# Shaping a minibinder against C-Maf-inducing protein-like

The target is a C-Maf-inducing protein-like sequence from Bilateria, possibly a single domain of the full protein. Its site is made mostly of loops, with some strand residues, and mixes aromatic, polar and charged side chains.

Target sequence: EGRWGEGYNGVSGAARSPRPSPTPHQPVCLQDADLARLLSSGSFGNLENLSLAFTNVTSACAEHLIKLPSLKQLNLWSTQFGDAGLRLLSEHLTMLQVLNLCETPVTDAGLLALSSMKSLCSLNMNSTKLSADTYEDLKAKLPNLKEVDVRYTEAW

The starting design is a helical minibinder of 92 residues: GRSIFESSINAMQDWVRENGLSFAEVLDSKQSQELVEEMRYLIRAGARGEETLETVEEKLRELAERAENPLLKEFFEDLADEFREEIERRRQ

The two are predicted to dock like this:
Amino acid sequence: EGRWGEGYNGVSGAARSPRPSPTPHQPVCLQDADLARLLSSGSFGNLENLSLAFTNVTSACAEHLIKLPSLKQLNLWSTQFGDAGLRLLSEHLTMLQVLNLCETPVTDAGLLALSSMKSLCSLNMNSTKLSADTYEDLKAKLPNLKEVDVRYTEAW
Amino acid sequence: GRSIFESSINAMQDWVRENGLSFAEVLDSKQSQELVEEMRYLIRAGARGEETLETVEEKLRELAERAENPLLKEFFEDLADEFREEIERRRQ
């Protein structure tokens, strides 16, 4: 199943509509503070799918992500989200089902924390610093894991 | 100098911005995401000297053929064209 809900880069555009030139202040990439502001500006109690792919968020955004009670799918592809963020996610988002960590700087230290996230069924660890030993541990401890990507890692 | 590989690492992000699109429109499915993952690894491999310009162009065109999202197909073809132009420059 390749469907995902709404993702956020913080940059909007009616891509098909002609429009006046945007103002020069339009952000290029969302940072941790931008995410905090966005999430505090509205109600996100029902948000199930969030993509932060290709944004400038770091592990610092984890304290905001853990406040999303319905979150099932999280995409952190090509962000600077690291091990500290994973530890915090693992303590709070135990019902998360889909996690994409492709091209993040996470290592075995943070990835081992995912073993507590028993609801994970899809885990993309492509192009991370995953070792073969850590992958074996995760497989043994994540009973629902059905879709995994470990390409371009030591576990491949 | 920066190689075409290094300048292409953020090509999709730049293309999305330049065309007034959102990432959600381009990365609209699991297939679209997997194709972009493959493209990004290919570009990084080229930047490390592990792939040739010719191989990268060929694989980008293959990705375009596989893409079901027409925006993504257009992006892969545009990027492949840039690699083709670089190949032609080197032969002159």

All structures and binding outcomes here are computed, not measured. Each step mutates the template, meaning the best binder so far, and is compared with it.

## Helix 2 and the residues leading into it

Step 1. Does K30M, in helix 2, undermine what the template already does well?

Prediction: Probably, yes. Binder Lys30 only grazes target Glu147, while methionine rests against target Trp4 in a shifted pose. The new nonpolar contact may not make up for losing a positive charge near an acidic residue. Lys30 stays.

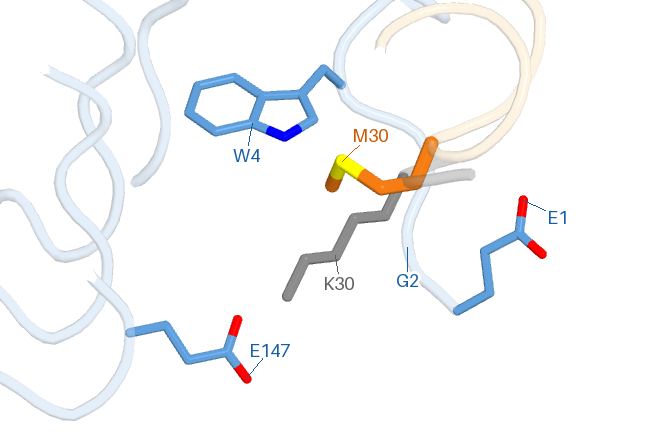
K30M near target Trp4 and Glu147, with the old side chain in gray, the new one in orange and target residues in blue. The close-ups each come from a single predicted structure, whose polar contacts are dashed; only those that persist from model to model count as bonds in the text.

Step 2. Do R17I in helix 1 and Q33F in helix 2 improve recognition of the target?

Prediction: No, recognition worsens sharply. Binder Arg17 has no lasting contact in the template, and Gln33 lies against target Trp77. The variant cannot be placed reliably and is dropped. A rigid phenyl ring may crowd the tryptophan, but either mutation could be responsible.

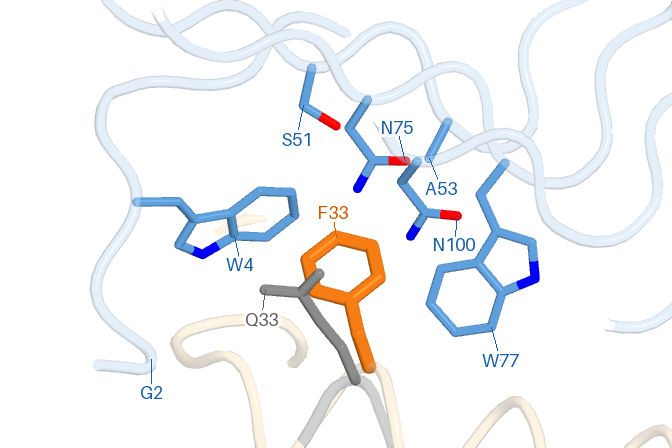
Q33F overlaid on the template's pose, near target Trp4, Asn75 and Trp77.

Step 3. Does F23G, in the loop before helix 2, hurt binding?

Prediction: Yes, binding suffers badly. Binder Phe23 nestles against target Asn9 and Phe54, and with glycine no convincing complex emerges. Removing the ring probably costs aromatic packing and loosens the loop, so Phe23 remains.

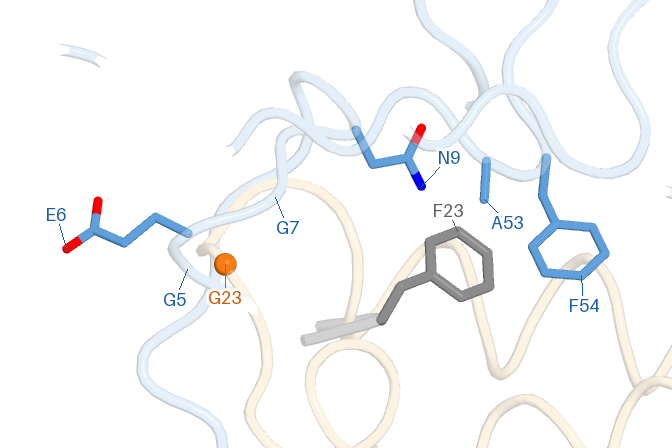
F23G overlaid on the template's pose, near target Asn9 and Phe54.

Step 4. Could R17E in helix 1, with D28A in the loop, give the binder a tighter hold?

Prediction: No, a far looser hold. Neither original binder residue touches the target consistently, so the contacts do not explain why the variant lacks a dependable pose. The altered surface charge may matter. Neither mutation is kept.

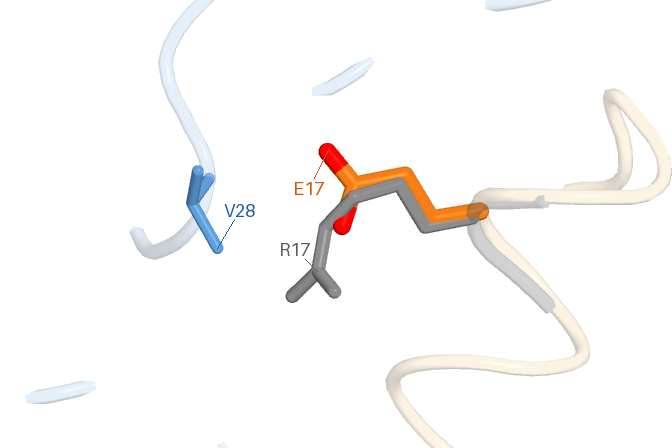
R17E overlaid on the template's pose, near target Val28.

Step 5. Is the helix 2 variant with K30N and Q33V an improvement in binding?

Prediction: No, a large regression. The pair replaces both the lysine that brushes target Glu147 and the glutamine that lies on target Trp77, and the binder's placement becomes uncertain. Asparagine and valine are shorter and less suited to helices, so either could contribute. The template is unchanged.

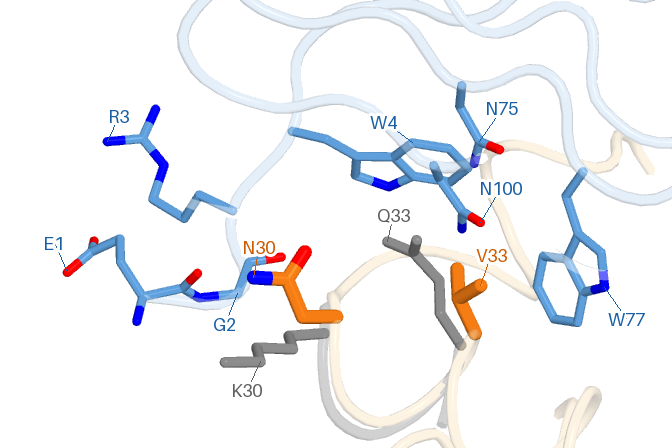
K30N and Q33V overlaid on the template's pose, near target Trp4 and Trp77.

## The flanks of the interface

Step 6. What do S29H in the loop and Y41I in helix 2 do to the strength of the complex?

Prediction: They weaken it greatly. Binder Ser29 has no regular partner, whereas Tyr41 leans on target Tyr152. The variant finds no reliable fit and is set aside. The lost ring is a natural suspect, though this pair cannot establish that.

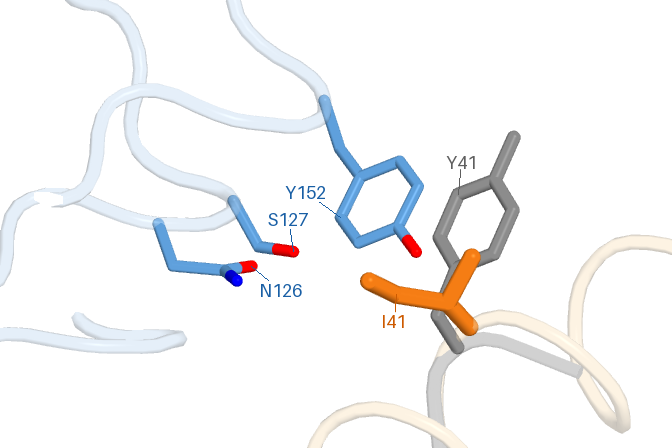
Y41I from the double mutant, overlaid on the template's pose near target Asn126, Ser127 and Tyr152.

Step 7. Does Y41I alone undermine the template's binding?

Prediction: Yes, severely. Replacing the ring that meets target Tyr152 is enough to leave the binder without a trustworthy pose. Branched isoleucine probably cannot reproduce the broad contact between two tyrosines. Binder Tyr41 stays.

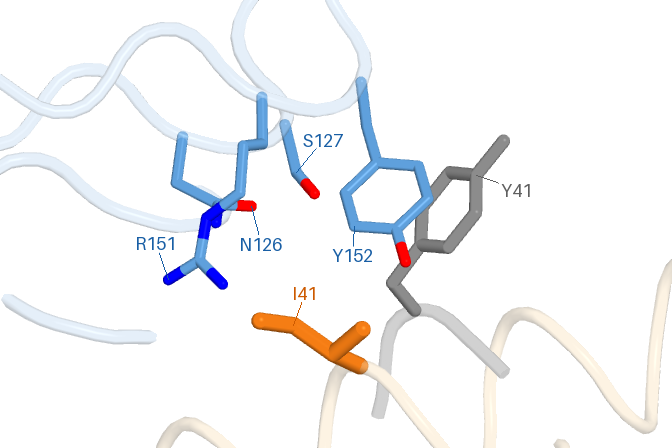
Y41I alone, near target Arg151 and Tyr152.

Step 8. Does S29H alone improve recognition of the target?

Prediction: Yes, recognition improves greatly. Neither serine nor histidine keeps a target contact from this loop position, so direct contacts do not explain the gain. The pose shifts, perhaps because histidine changes how the loop leads into helix 2. S29H joins the template.

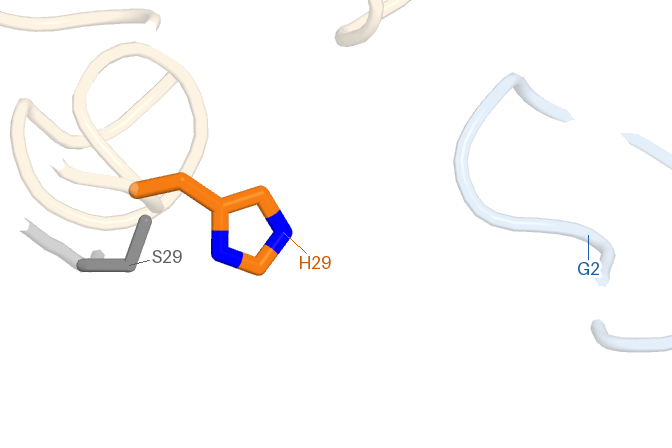
S29H, near target Gly2.

Step 9. Does N19D, in helix 1, hurt binding?

Prediction: Yes, binding suffers heavily. The binder repositions, although neither asparagine nor aspartate engages the target steadily. The contacts give no reason, but an added negative charge might disturb the helix or its surroundings. Binder Asn19 is retained.

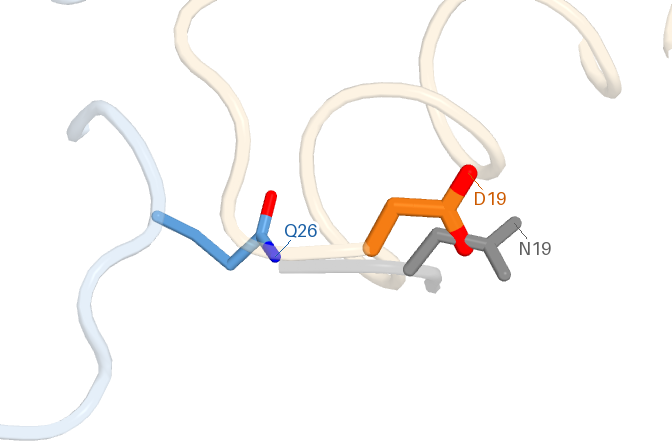
N19D near target Gln26, with the template overlaid on the new pose.

Step 10. Could Y41L, in helix 2, give the binder a tighter hold?

Prediction: No, a much looser one. Where tyrosine sits against target Tyr152, leucine yields no well-defined complex and is rejected. Leucine suits helices better than isoleucine does, so their shared outcome suggests that the loss of tyrosine's large aromatic side chain is what matters.

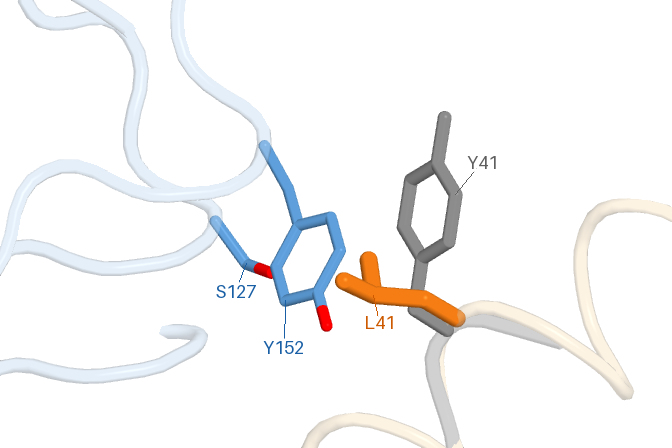
Y41L overlaid on the template's pose, near target Ser127 and Tyr152.

## The aromatic patch and its charged neighbors

Step 11. Is the variant with M12F in helix 1 and E34D in helix 2 an improvement in binding?

Prediction: Yes, an improvement. Binder Phe12 meets target Phe54, as methionine does, but offers ring-to-ring packing. Binder Glu34 rests against target Arg151, whereas the shorter Asp34 forms a salt bridge with it. Both acids lie near the like charge of target Asp149.

As the pose shifts, binder Arg17 gains a hydrogen bond to the backbone of target Phe54, and binder Lys30 approaches the similarly positive target Arg151. Neither mutation can be credited alone, and both enter the template.

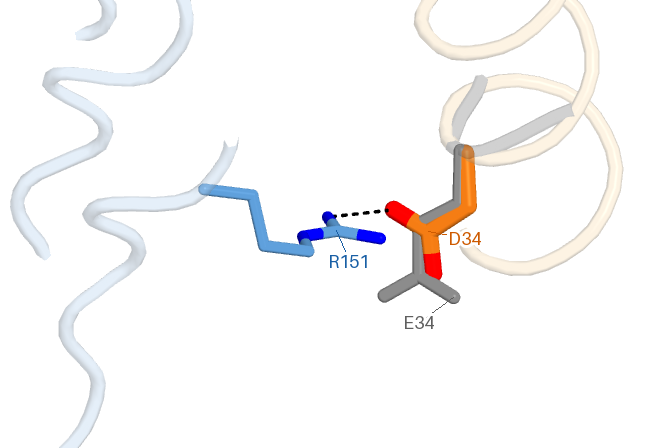
E34D near target Arg151, with the previous template overlaid on the new pose.

Step 12. What do D34A in helix 2 and E82H in helix 4 do to the strength of the complex?

Prediction: They weaken it. Alanine gives up the salt bridge to target Arg151 and scarcely reaches it, while binder position 82 has no stable contact either way. In the shifted pose, binder Lys30 moves its salt bridge from target Asp149 to Glu147 and away from target Arg151, and binder Glu37 nears the negative target Asp149. Poorer charge pairing is a plausible cause, though E82H may contribute. Both mutations are dropped.

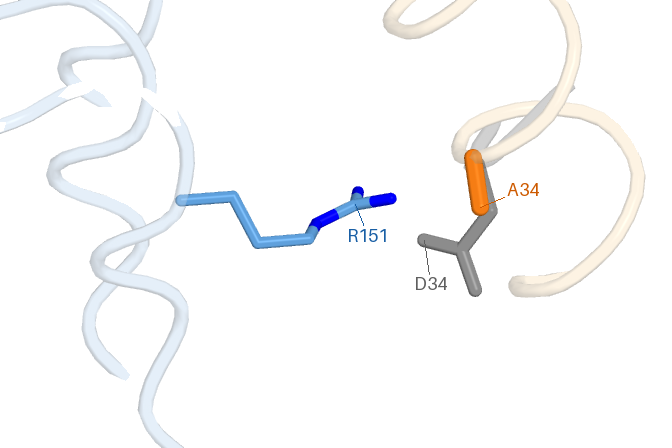
D34A, near target Arg151.

Step 13. Do F23Y in the loop and E37I in helix 2 undermine the template's binding?

Prediction: Yes, by a wide margin. Either ring at binder position 23 touches target Phe54. Binder Ile37 still contacts target Trp77 and Cys102 and also rests on Asn126 and Tyr152, but it loses glutamate's hydrogen bonds to target Asn124 and Asn126 and the salt bridge to Arg151. The pose moves, and binder Arg17 loses its backbone hydrogen bond. Packing seems a poor substitute for this polar network, although the added hydroxyl of F23Y could share the blame. The template stands.

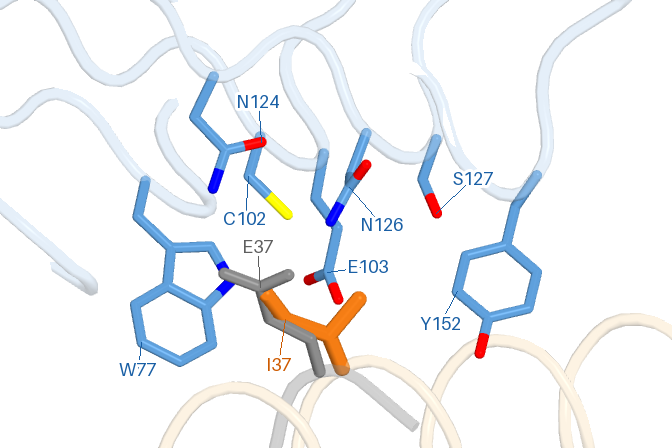
E37I, near target Trp77, Cys102, Asn124, Asn126 and Tyr152.

Step 14. Does E82A, in helix 4, improve recognition of the target?

Prediction: No, recognition is about the same. Neither side chain has a persistent target partner, though the pose shifts and binder Arg44 loses its hydrogen bond to target Ser127. This tolerance points toward D34A as the cause in step 12, but histidine need not behave like alanine. Binder Glu82 stays.

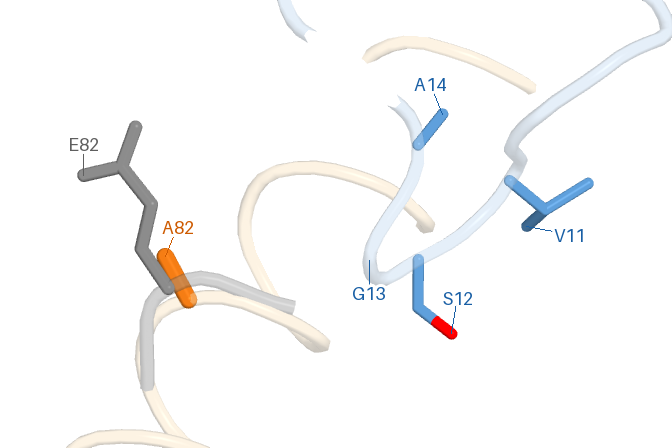
E82A, with target Val11, Ser12, Gly13 and Ala14.

Step 15. Do Q13L in helix 1 and Q33V in helix 2 hurt binding?

Prediction: Yes, binding suffers. Binder Leu13 keeps glutamine's contact with target Phe54, and binder Val33 keeps target Trp77 while adding Trp4. However, the pose changes and binder Arg17 no longer bonds to the backbone of target Phe54. The glutamines may seat the helices better, though the two effects are not separated. Neither mutation is kept.

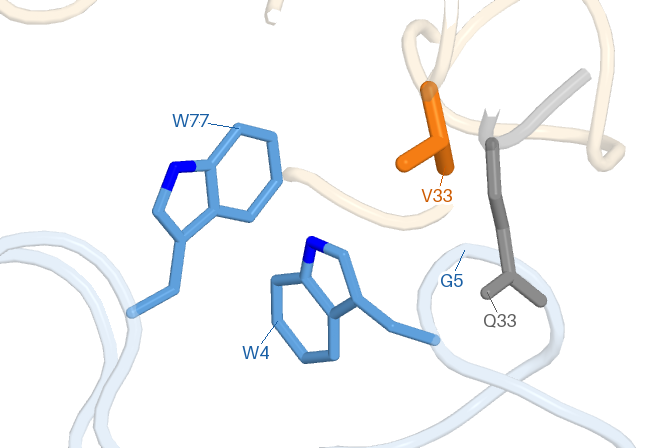
Q33V, near target Trp4 and Trp77.

## The whole interface

The best design comes from step 11. It carries M12F, S29H and E34D and is predicted to bind far better than the start.

Final sequence: GRSIFESSINAFQDWVRENGLSFAEVLDHKQSQDLVEEMRYLIRAGARGEETLETVEEKLRELAERAENPLLKEFFEDLADEFREEIERRRQ

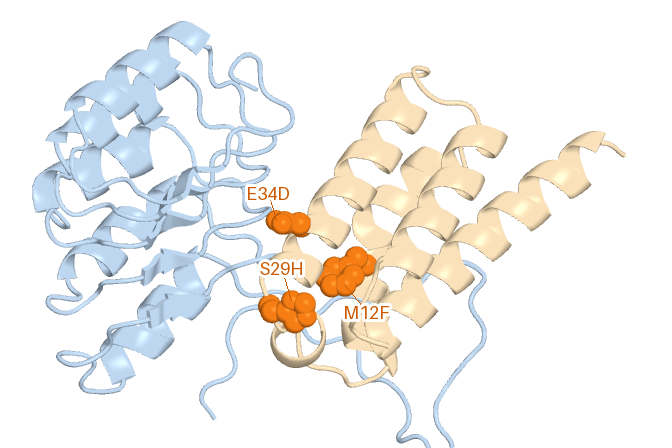
The final complex, with the target in pale blue, the binder in pale orange and the side chains changed by M12F, S29H and E34D as orange spheres.

The predictions favor a binder that covers the target's aromatic residues: binder Phe12, Gln13 and Phe23 around target Phe54, binder Leu27, Gln33 and Val36 on target Trp77, and binder Tyr41 against target Tyr152.

They also favor matched polar partners. Binder Asp34 and Glu37 pair with target Arg151, binder Lys30 with target Asp149, and binder Arg40 and Arg44 with target Glu103. Binder Glu37 also hydrogen-bonds to target Asn124 and Asn126, and binder Arg17 to the target backbone. Histidine is preferred to serine at binder position 29, despite having no steady contact.

The clearest binder changes to avoid are removing the ring at position 23 or 41 and placing aspartate at 19. Less certainly, the predictions disfavor swapping the polar side chains at 13, 17, 30, 33, 34 or 37 for nonpolar ones, even where that adds packing.